# Side-chain replacements in a nanobody against phosphoribosyl-ATP pyrophosphatase

The target was phosphoribosyl-ATP pyrophosphatase: MKLAWLYELIRERQRSPQRGSYTSHLFQAGLPHIARKVGEESTEVIVAALGESDQRLVEEAADLLYHLLVLLAARQITPAQVVQELERRHARSSIAGEEGEQQQAVSPKSDSREDGSS

The starting nanobody, numbered sequentially along its chain, was: QVQLQESGGGLVQPGGSLRLSCAASGFTSDIRSMNWVRQAPGEGREWVSSISWLVGTTYYADSVKGRFTIARDNVKNTLYLLMDSLKSDDTAVYYCARRSRGANYLEDGYDSWGQGTQVTVSS

This is the structural model for those sequences.
């Protein structure tokens, strides 16, 4: 299962609050509360990584990811947007490097493409 | 086995104060948070306050913010709820509830509940 399915379940709880739901309560409490939870889960991941079992680390990482998805939902940002930003960074770096090398190897007066670089 | 026992409820006048206690036994390192949840007559359960166990960060529902204080005593394994400026709307059974690691957060996520203590605010 992908994080996208979990994000959609969180969005459903956001749109249709359920009395007693932890996630509904997070949205009711608001963004500052959600942000504090993300910070706490980050601390728990660090503690688990440095001194607890692999299983504990998995549990804490899952909790951090969950609360991060809630934070993104509160700001109406999808996990796909985050992935797109990561892909943009990798694709731009890769393309710039290859085009730059190829363009520099060809004379400026030929029909070759000059790398404007970065 | 975790067991939770609330005490300290009672009848008070509006504007009054109460201190609820929750004694915990069988405590384990699995705990994420301790929580106060209340249920008024004919209503569903309503989250009131939480304290995260490791970090100690406190959280409050808007309806009680500024009037209620959650605290813990790790030596005595006791959770407290100090309730000030009580209103008739605060009348409810108050439950102590534990959330552990691995909870299903789409549900309430509590794995242990006390029996509850009655708080009645009447003029």
């Amino acid at each position: 299962m992908k994080l996208a399915w979990l994000y959609e379940l969180i969005r459903e709880r956001q749109r249709s609050p359920q009395r007693g739901s932890y996630t509904s309560h997070l949205f009711q409490a608001g963004l500052p509360h959600i942000a504090r939870k993300v910070g706490e889960e980050s601390t728990e991941v660090i503690v688990a990584a440095l001194g607890e079992s692999d299983q504990r680390l998995v549990e804490e990482a899952a909790d951090l990811l969950y609360h991060l998805l809630v934070l993104l939902a509160a700001r109406q940002i999808t996990p796909a947007q985050v992935v797109q930003e990561l892909e943009r960074r990798h694709a731009r770096s890769s393309i710039a490097g290859e085009e730059g090398e190829q363009q520099q190897a060809v004379s400026p007066k030929s029909d070759s493409r000059e790398d404007g670089s970065s | 086995q975790v067991q939770l026992q609330e005490s300290g409820g009672g009848l008070v006048q509006p504007g009054g104060s109460l201190r609820l206690s929750c004694a915990a036994s069988g405590f384990t390192s699995d705990i994420r948070s301790m929580n106060w949840v209340r249920q008024a007559p004919g209503e569903g359960r309503e989250w009131v306050s939480s304290i995260s166990w490791l970090v100690g960060t406190t959280y409050y529902a808007d309806s009680v913010k500024g009037r209620f204080t959650i605290a813990r005593d790790n030596v005595k394994n006791t959770l407290y709820l100090l309730m000030d400026s009580l209103k008739s709307d605060d009348t409810a059974v108050y439950y102590c509830a534990r959330r552990s690691r691995g909870a299903n957060y789409l549900e309430d996520g509590y794995d242990s509940w006390g029996q509850g203590t009655q708080v009645t605010v009447s003029s």

All structures and binding outcomes here were computed, and none was measured.

## R101D

Each variant was compared with the template, the best design so far, initially the starting nanobody. This replacement reversed the charge of CDR3 residue R101, which formed salt bridges with target E44, E52 and E60 while lying against the like-charged R56.

Predicted affinity decreased, and the template was kept. No reliable binding geometry emerged, but the target glutamates would probably repel an aspartate.

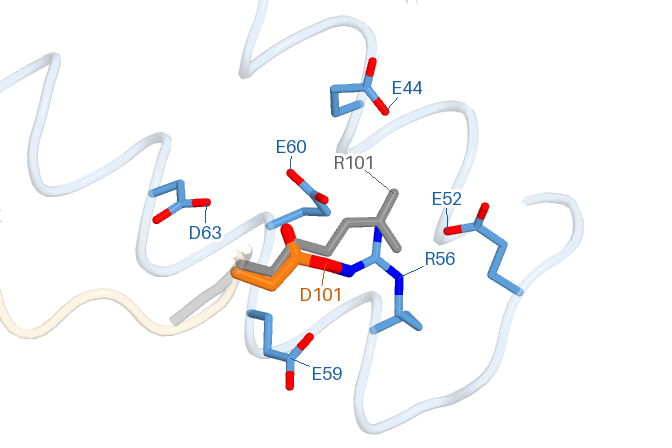
R101D near target E44, E52, R56 and E60, with the old side chain gray, the new one orange and target residues blue. Dashes in these pictures mark polar contacts in a single prediction; the text follows the consensus of the predictions, so the two can differ.

## D30E

In CDR1, D30 formed a salt bridge with target R56. Glutamate lengthened the side chain by one methylene.

Predicted affinity was essentially unchanged, so D30 stayed. E30 made the same salt bridge, suggesting that either length could reach the arginine.

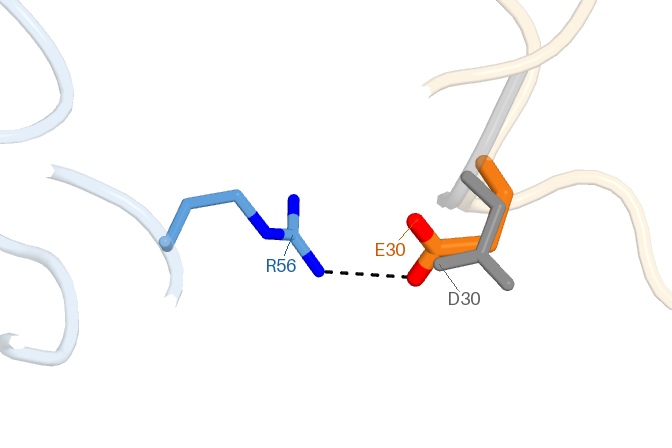
D30E beside target R56.

## L54G/R99K

CDR2 residue L54, which rested against target E44, became glycine. CDR3 residue R99, which lay against target Y22, became lysine.

The calculation strongly disfavored the pair, which was dropped. The complex could not be modelled reliably. Losing either the leucine's packing surface or the arginine's flat guanidinium group could have been responsible.

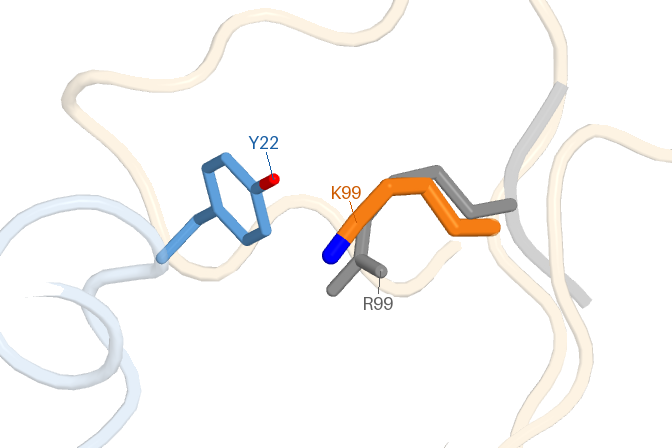
R99K beside target Y22.

## R101Y

A neutral aromatic side chain replaced binder R101, the salt-bridge partner of target E44, E52 and E60.

This was computed to be unfavorable, and arginine was retained. The variant had no dependable placement on the target. Since tyrosine and aspartate both fared worse, the loss of positive charge was a plausible common cause.

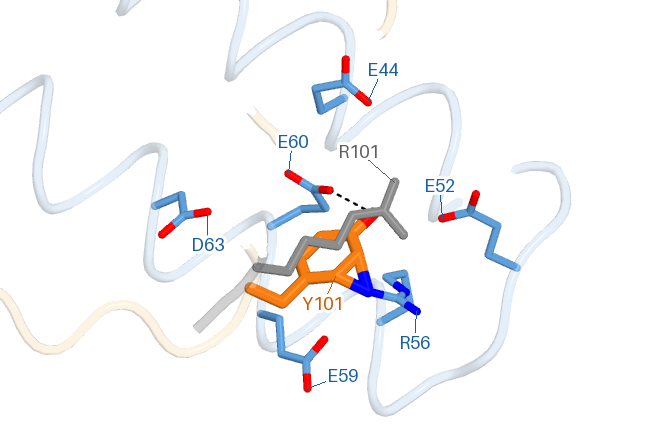
R101Y with target E44, E52, R56 and E60.

## R32Y/Y105V

CDR1 residue R32 formed salt bridges with target E41, E44, E60 and D63. In CDR3, Y105 nestled against target Y22, D63, Y66 and H67, hydrogen-bonding to D63 and, through its backbone, to T23.

Replacing both was expected to reduce affinity greatly, and the template stood. No trustworthy complex was obtained. The variant removed both a well-paired charge and a well-packed ring, and either loss may have mattered.

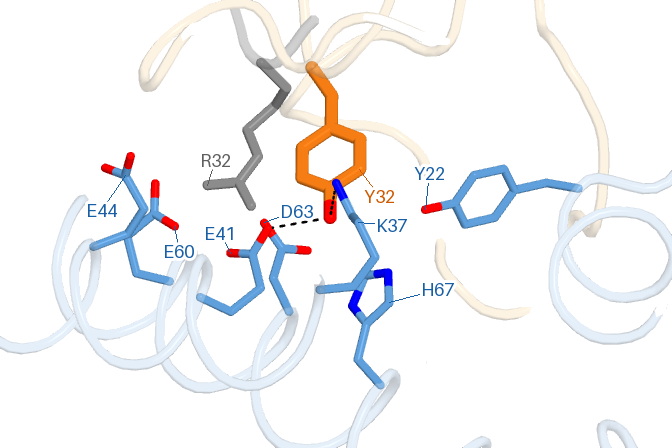
R32Y among target E41, E44, E60 and D63.

## R99Q/L106E

Both replacements lay in CDR3. R99 contacted target Y22, while L106 leaned on target L9 and R13 and made backbone hydrogen bonds to R13 and S21.

Predicted affinity decreased sharply, and neither replacement was kept. The binding geometry was uncertain. Both changes made the loop more negative, which may have suited the largely acidic site poorly, although lost packing was also possible.

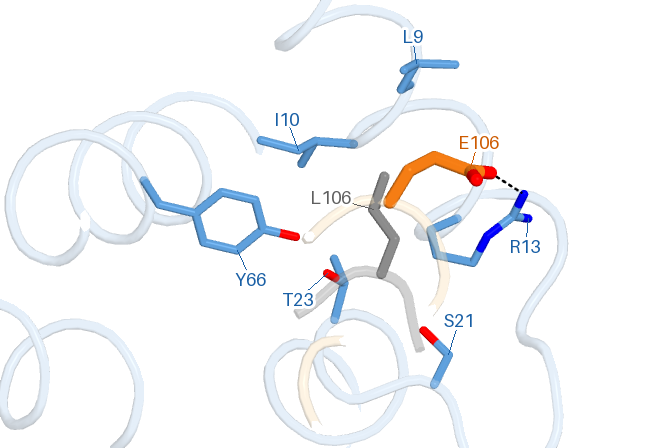
L106E with target L9, R13 and S21.

## R101A/Y105L

Alanine truncated binder R101, the partner of target E44, E52 and E60. Leucine replaced binder Y105, whose ring sat among target Y22, Y66 and H67.

The calculation disfavored this variant, leaving the template in place. New contacts could not be assigned with confidence. Lost charge would fit the earlier results at position 101, but leucine also lacked the hydroxyl needed to bond with target D63.

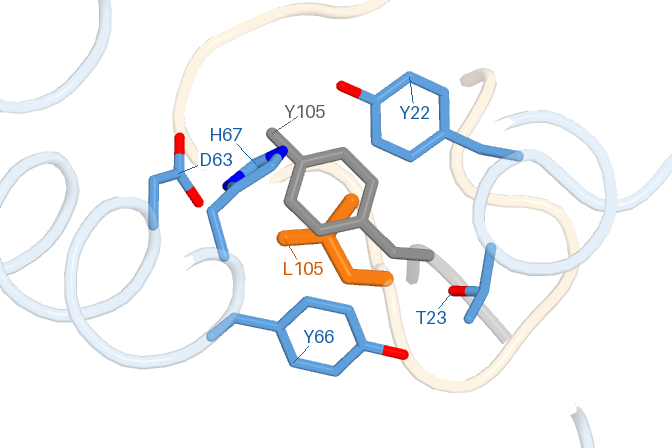
Y105L with target Y22, D63, Y66 and H67.

## E107P

Proline replaced CDR3 residue E107, whose backbone hydrogen-bonded to the backbone of target Y22.

The replacement was computed to be highly unfavorable and was discarded. No convincing bound arrangement was found. Proline has no amide hydrogen and restricts backbone angles, so it probably disrupted the main-chain pairing between loop and target.

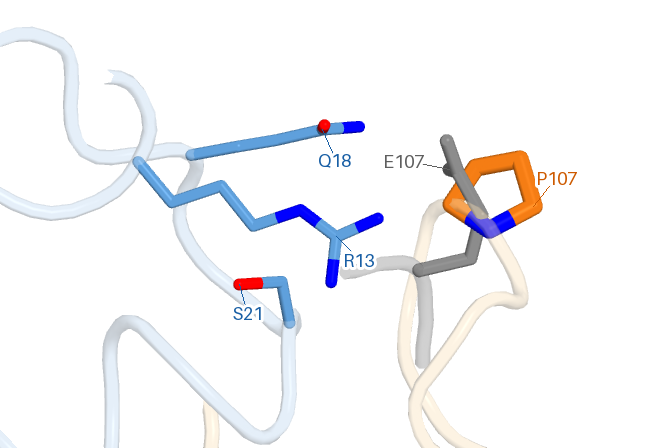
E107P near target R13, Q18 and S21.

## Y105W/L106E

Tryptophan enlarged the ring of binder Y105, which touched target Y22, D63, Y66 and H67. Glutamate replaced neighboring L106, which contacted target L9 and R13.

The calculation showed no clear preference, so the template remained. W105 preserved the hydrogen bonds to target T23 and D63 and exchanged contact with H67 for A62. E106 traded the leucine's contacts for a salt bridge with target R13. Its tolerance here hinted that R99Q had contributed to the decline of R99Q/L106E, although tryptophan might have masked a cost.

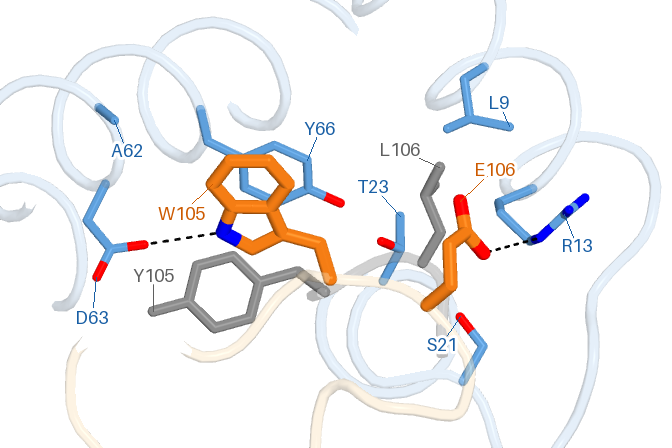
Y105W/L106E with target R13, T23, A62, D63 and Y66.

## R32K

Lysine preserved the positive charge of binder R32, which paired with target E41, E44, E60 and D63 and rested against E44.

Predicted affinity increased greatly, and this variant became the template. K32 kept the same salt bridges, while its packing moved to target E60. The compact ammonium group may have fitted the acidic cluster better, though such similar contacts did not explain the size of the gain.

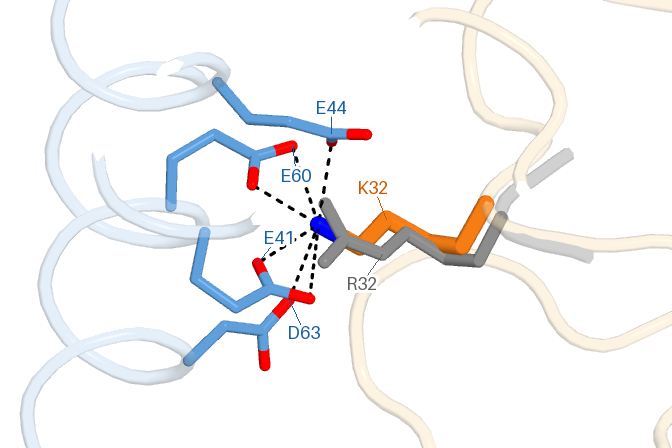
R32K among target E41, E44, E60 and D63.

## T58V/Y105K

Valine replaced CDR2 residue T58, whose backbone hydrogen-bonded to target R36. Lysine replaced binder Y105, which engaged target Y22, T23, D63, Y66 and H67.

A large decrease in predicted affinity followed, and the pair was rejected. Neither new residue maintained contact with the target, and binder S52, L54 and V55 lost packing. Binder R99 gained a salt bridge to target E41 but approached the like-charged K37. Removing the aromatic anchor plausibly unsettled the interface, although T58V could have contributed.

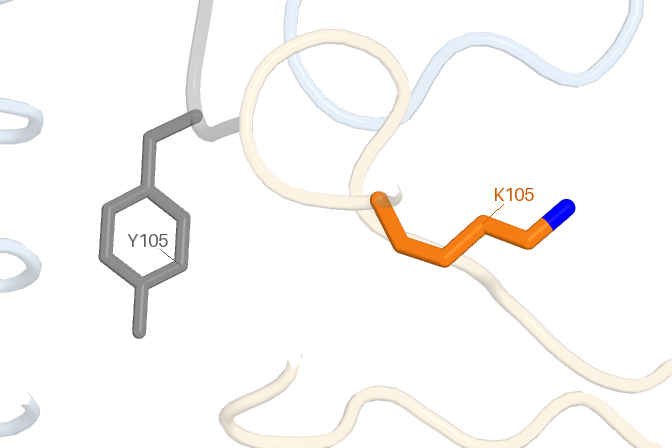
Y105K, with the old binder laid onto the new pose and no target residue near enough to draw.

## K32R/Y105W

Binder K32, paired with target E41, E44, E60 and D63, reverted to arginine. Binder Y105, set against target Y22, Y66 and H67, became tryptophan.

The combination was expected to reduce affinity and was not adopted. R32 retained the salt bridges, W105 again touched target A62 instead of H67, and binder L106 lost contact with target L9. Given the result of R32K alone, the reversion was the likelier cause.

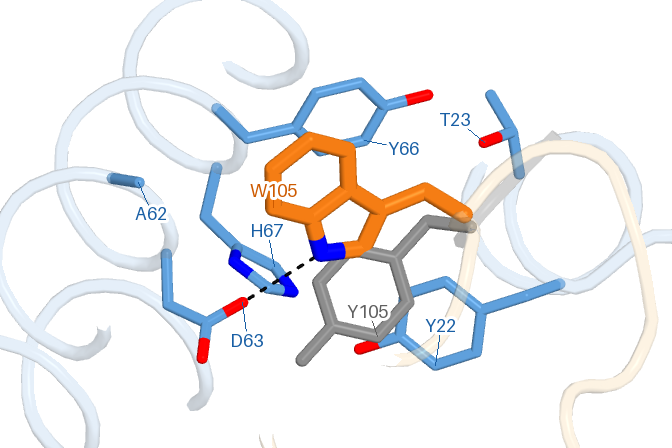
Y105W with target Y22, A62, D63, Y66 and H67.

## L54R/G109E

In the template, CDR2 residue L54 lay against target E44 and V47, while CDR3 residue G109 had no persistent target contact. Both received charged side chains.

The pair was favored by the calculation and became the template. R54 formed salt bridges with target E44, E52 and E60, despite nearby R56. E109 paired with the backbone of target G20, rested against Y22 and H25, and hydrogen-bonded to H25.

Nearby salt bridges rearranged: binder K32 lost target E44, and binder R101 switched from target E60 to E59. Better charge matching, the extended CDR3 contact or both could have produced the gain.

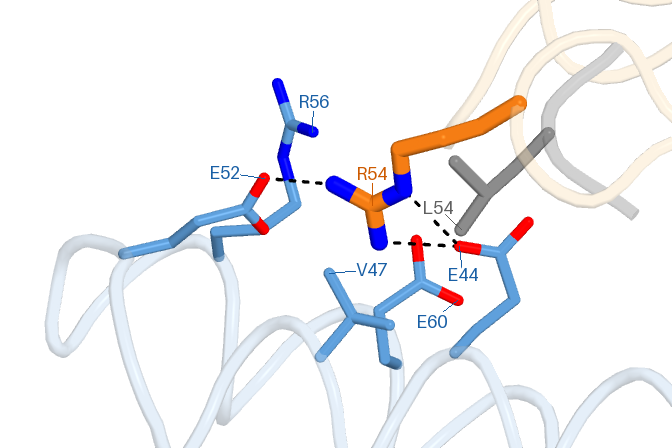
L54R with target E44, V47, E52, R56 and E60.

## Y59D

Aspartate replaced CDR2 residue Y59, which lay across target H33, R36 and K37 and hydrogen-bonded to E40.

Predicted affinity decreased steeply, so tyrosine stayed. D59 made only a salt bridge with target R36, and binder R54 lost its bridge to target E60. The new ion pair apparently could not replace a ring that covered the helix surface.

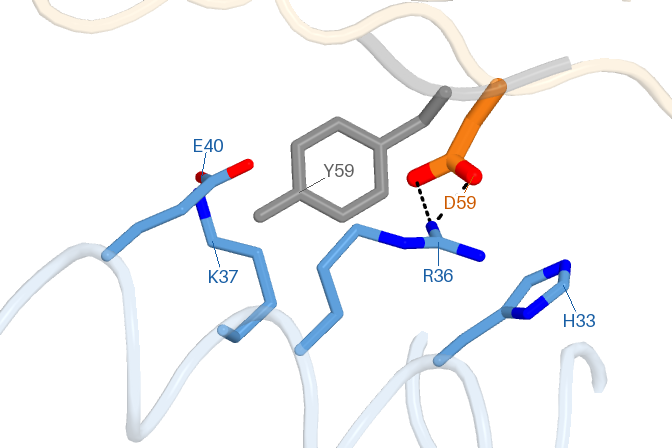
Y59D with target H33, R36, K37 and E40.

## S52Q

The small CDR2 residue S52 sat against target E40. Glutamine introduced a longer polar side chain.

This was computed to be strongly unfavorable and was not carried forward. Q52 hydrogen-bonded to target T43, E44 and the backbone of E40, but the nanobody shifted. Binder W47, R54 and V55 lost packing against target H25, E44 and T43, respectively. Accommodating the extra bulk probably cost more than the new bonds returned.

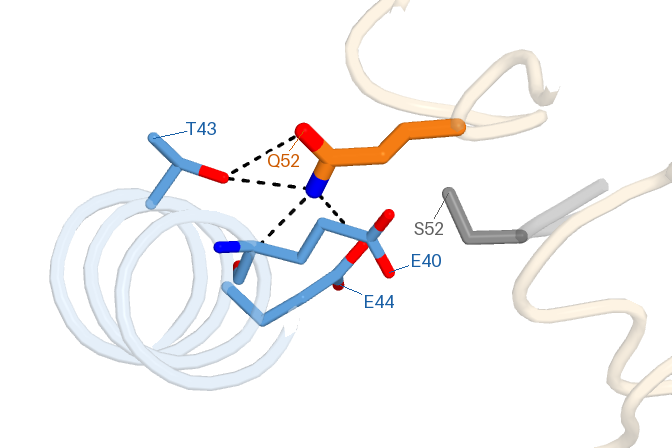
S52Q with target E40, T43 and E44.

## D108Q

CDR3 residue D108 only grazed target G20 and Y22. Glutamine removed its negative charge.

Predicted affinity increased, making this variant the template. Q108 merely brushed target G20, while binder R54 gained contact with target V47. These contacts offered little explanation. One possibility was reduced repulsion within the loop, where binder E107 and E109 flanked the position.

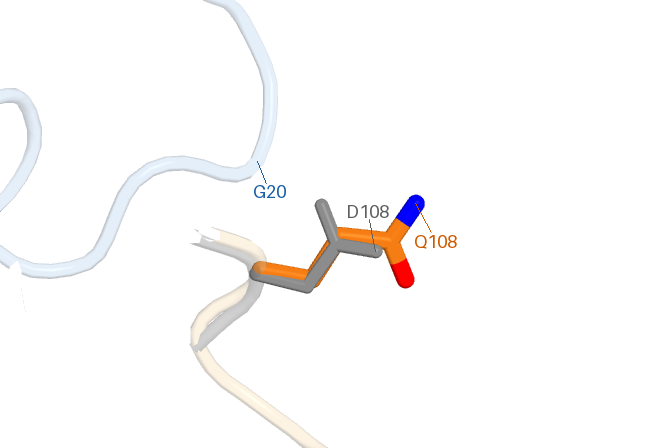
D108Q near target G20.

## S52K

A long, positively charged side chain replaced binder S52, which abutted target E40.

The calculation heavily disfavored lysine, and serine was retained. K52 formed salt bridges with target E40 and E41, yet binder W47 lost packing against target H25, as did binder R54 against target E44 and V47. As with glutamine, the position appeared to have too little room, even for a complementary charge.

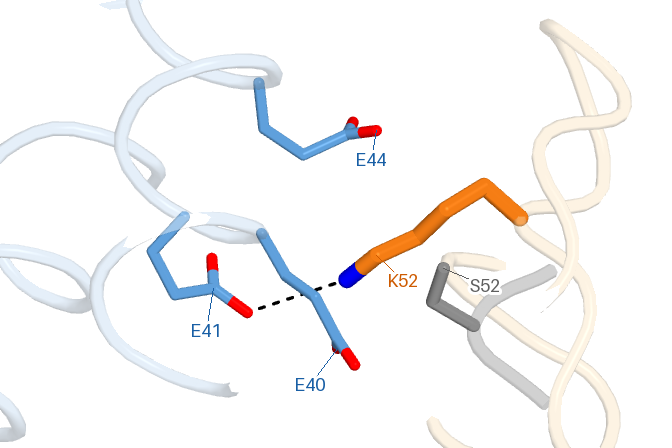
S52K with target E40, E41 and E44.

## The design carrying R32K/L54R/D108Q/G109E

The best design overall had a confidently modelled interface and much higher predicted affinity than the start.

Its sequence was: QVQLQESGGGLVQPGGSLRLSCAASGFTSDIKSMNWVRQAPGEGREWVSSISWRVGTTYYADSVKGRFTIARDNVKNTLYLLMDSLKSDDTAVYYCARRSRGANYLEQEYDSWGQGTQVTVSS

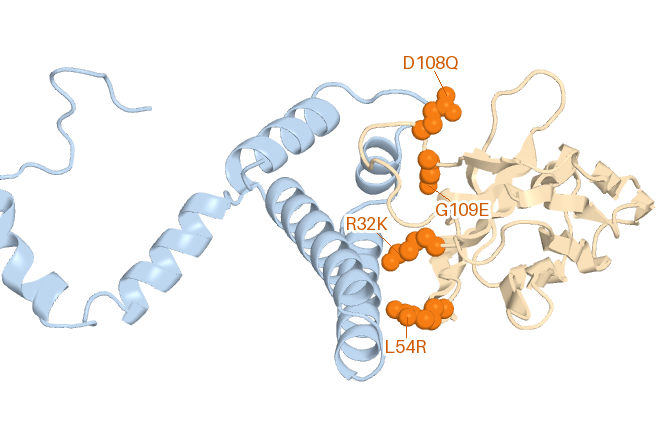
The whole final complex, with the target pale blue, the binder pale orange and the side chains of R32K/L54R/D108Q/G109E as orange spheres.

## What the predictions favored

The predictions favored positive side chains facing the target's acidic surface: lysine at binder position 32 for target E41, E60 and D63, and arginine at 101 near target E59. Arginine at 54 and glutamate at 109 were favored as a pair, and neutral glutamine was preferred to aspartate at 108.

Packing came from binder Y59 along the target helix bearing R36, framework W47 against target H25 and H33, and binder R99 against target Y22. Position 105 appeared to need a large aromatic ring able to hydrogen-bond to target D63, although it was never changed alone. Backbone hydrogen bonds from binder residues 105 to 107 and 109 held CDR3 against target G20 to T23.

The calculations argued against proline at binder position 107, aspartate in place of the ring at 59, loss of positive charge at 101, and long side chains at 52, even when those added hydrogen bonds or salt bridges.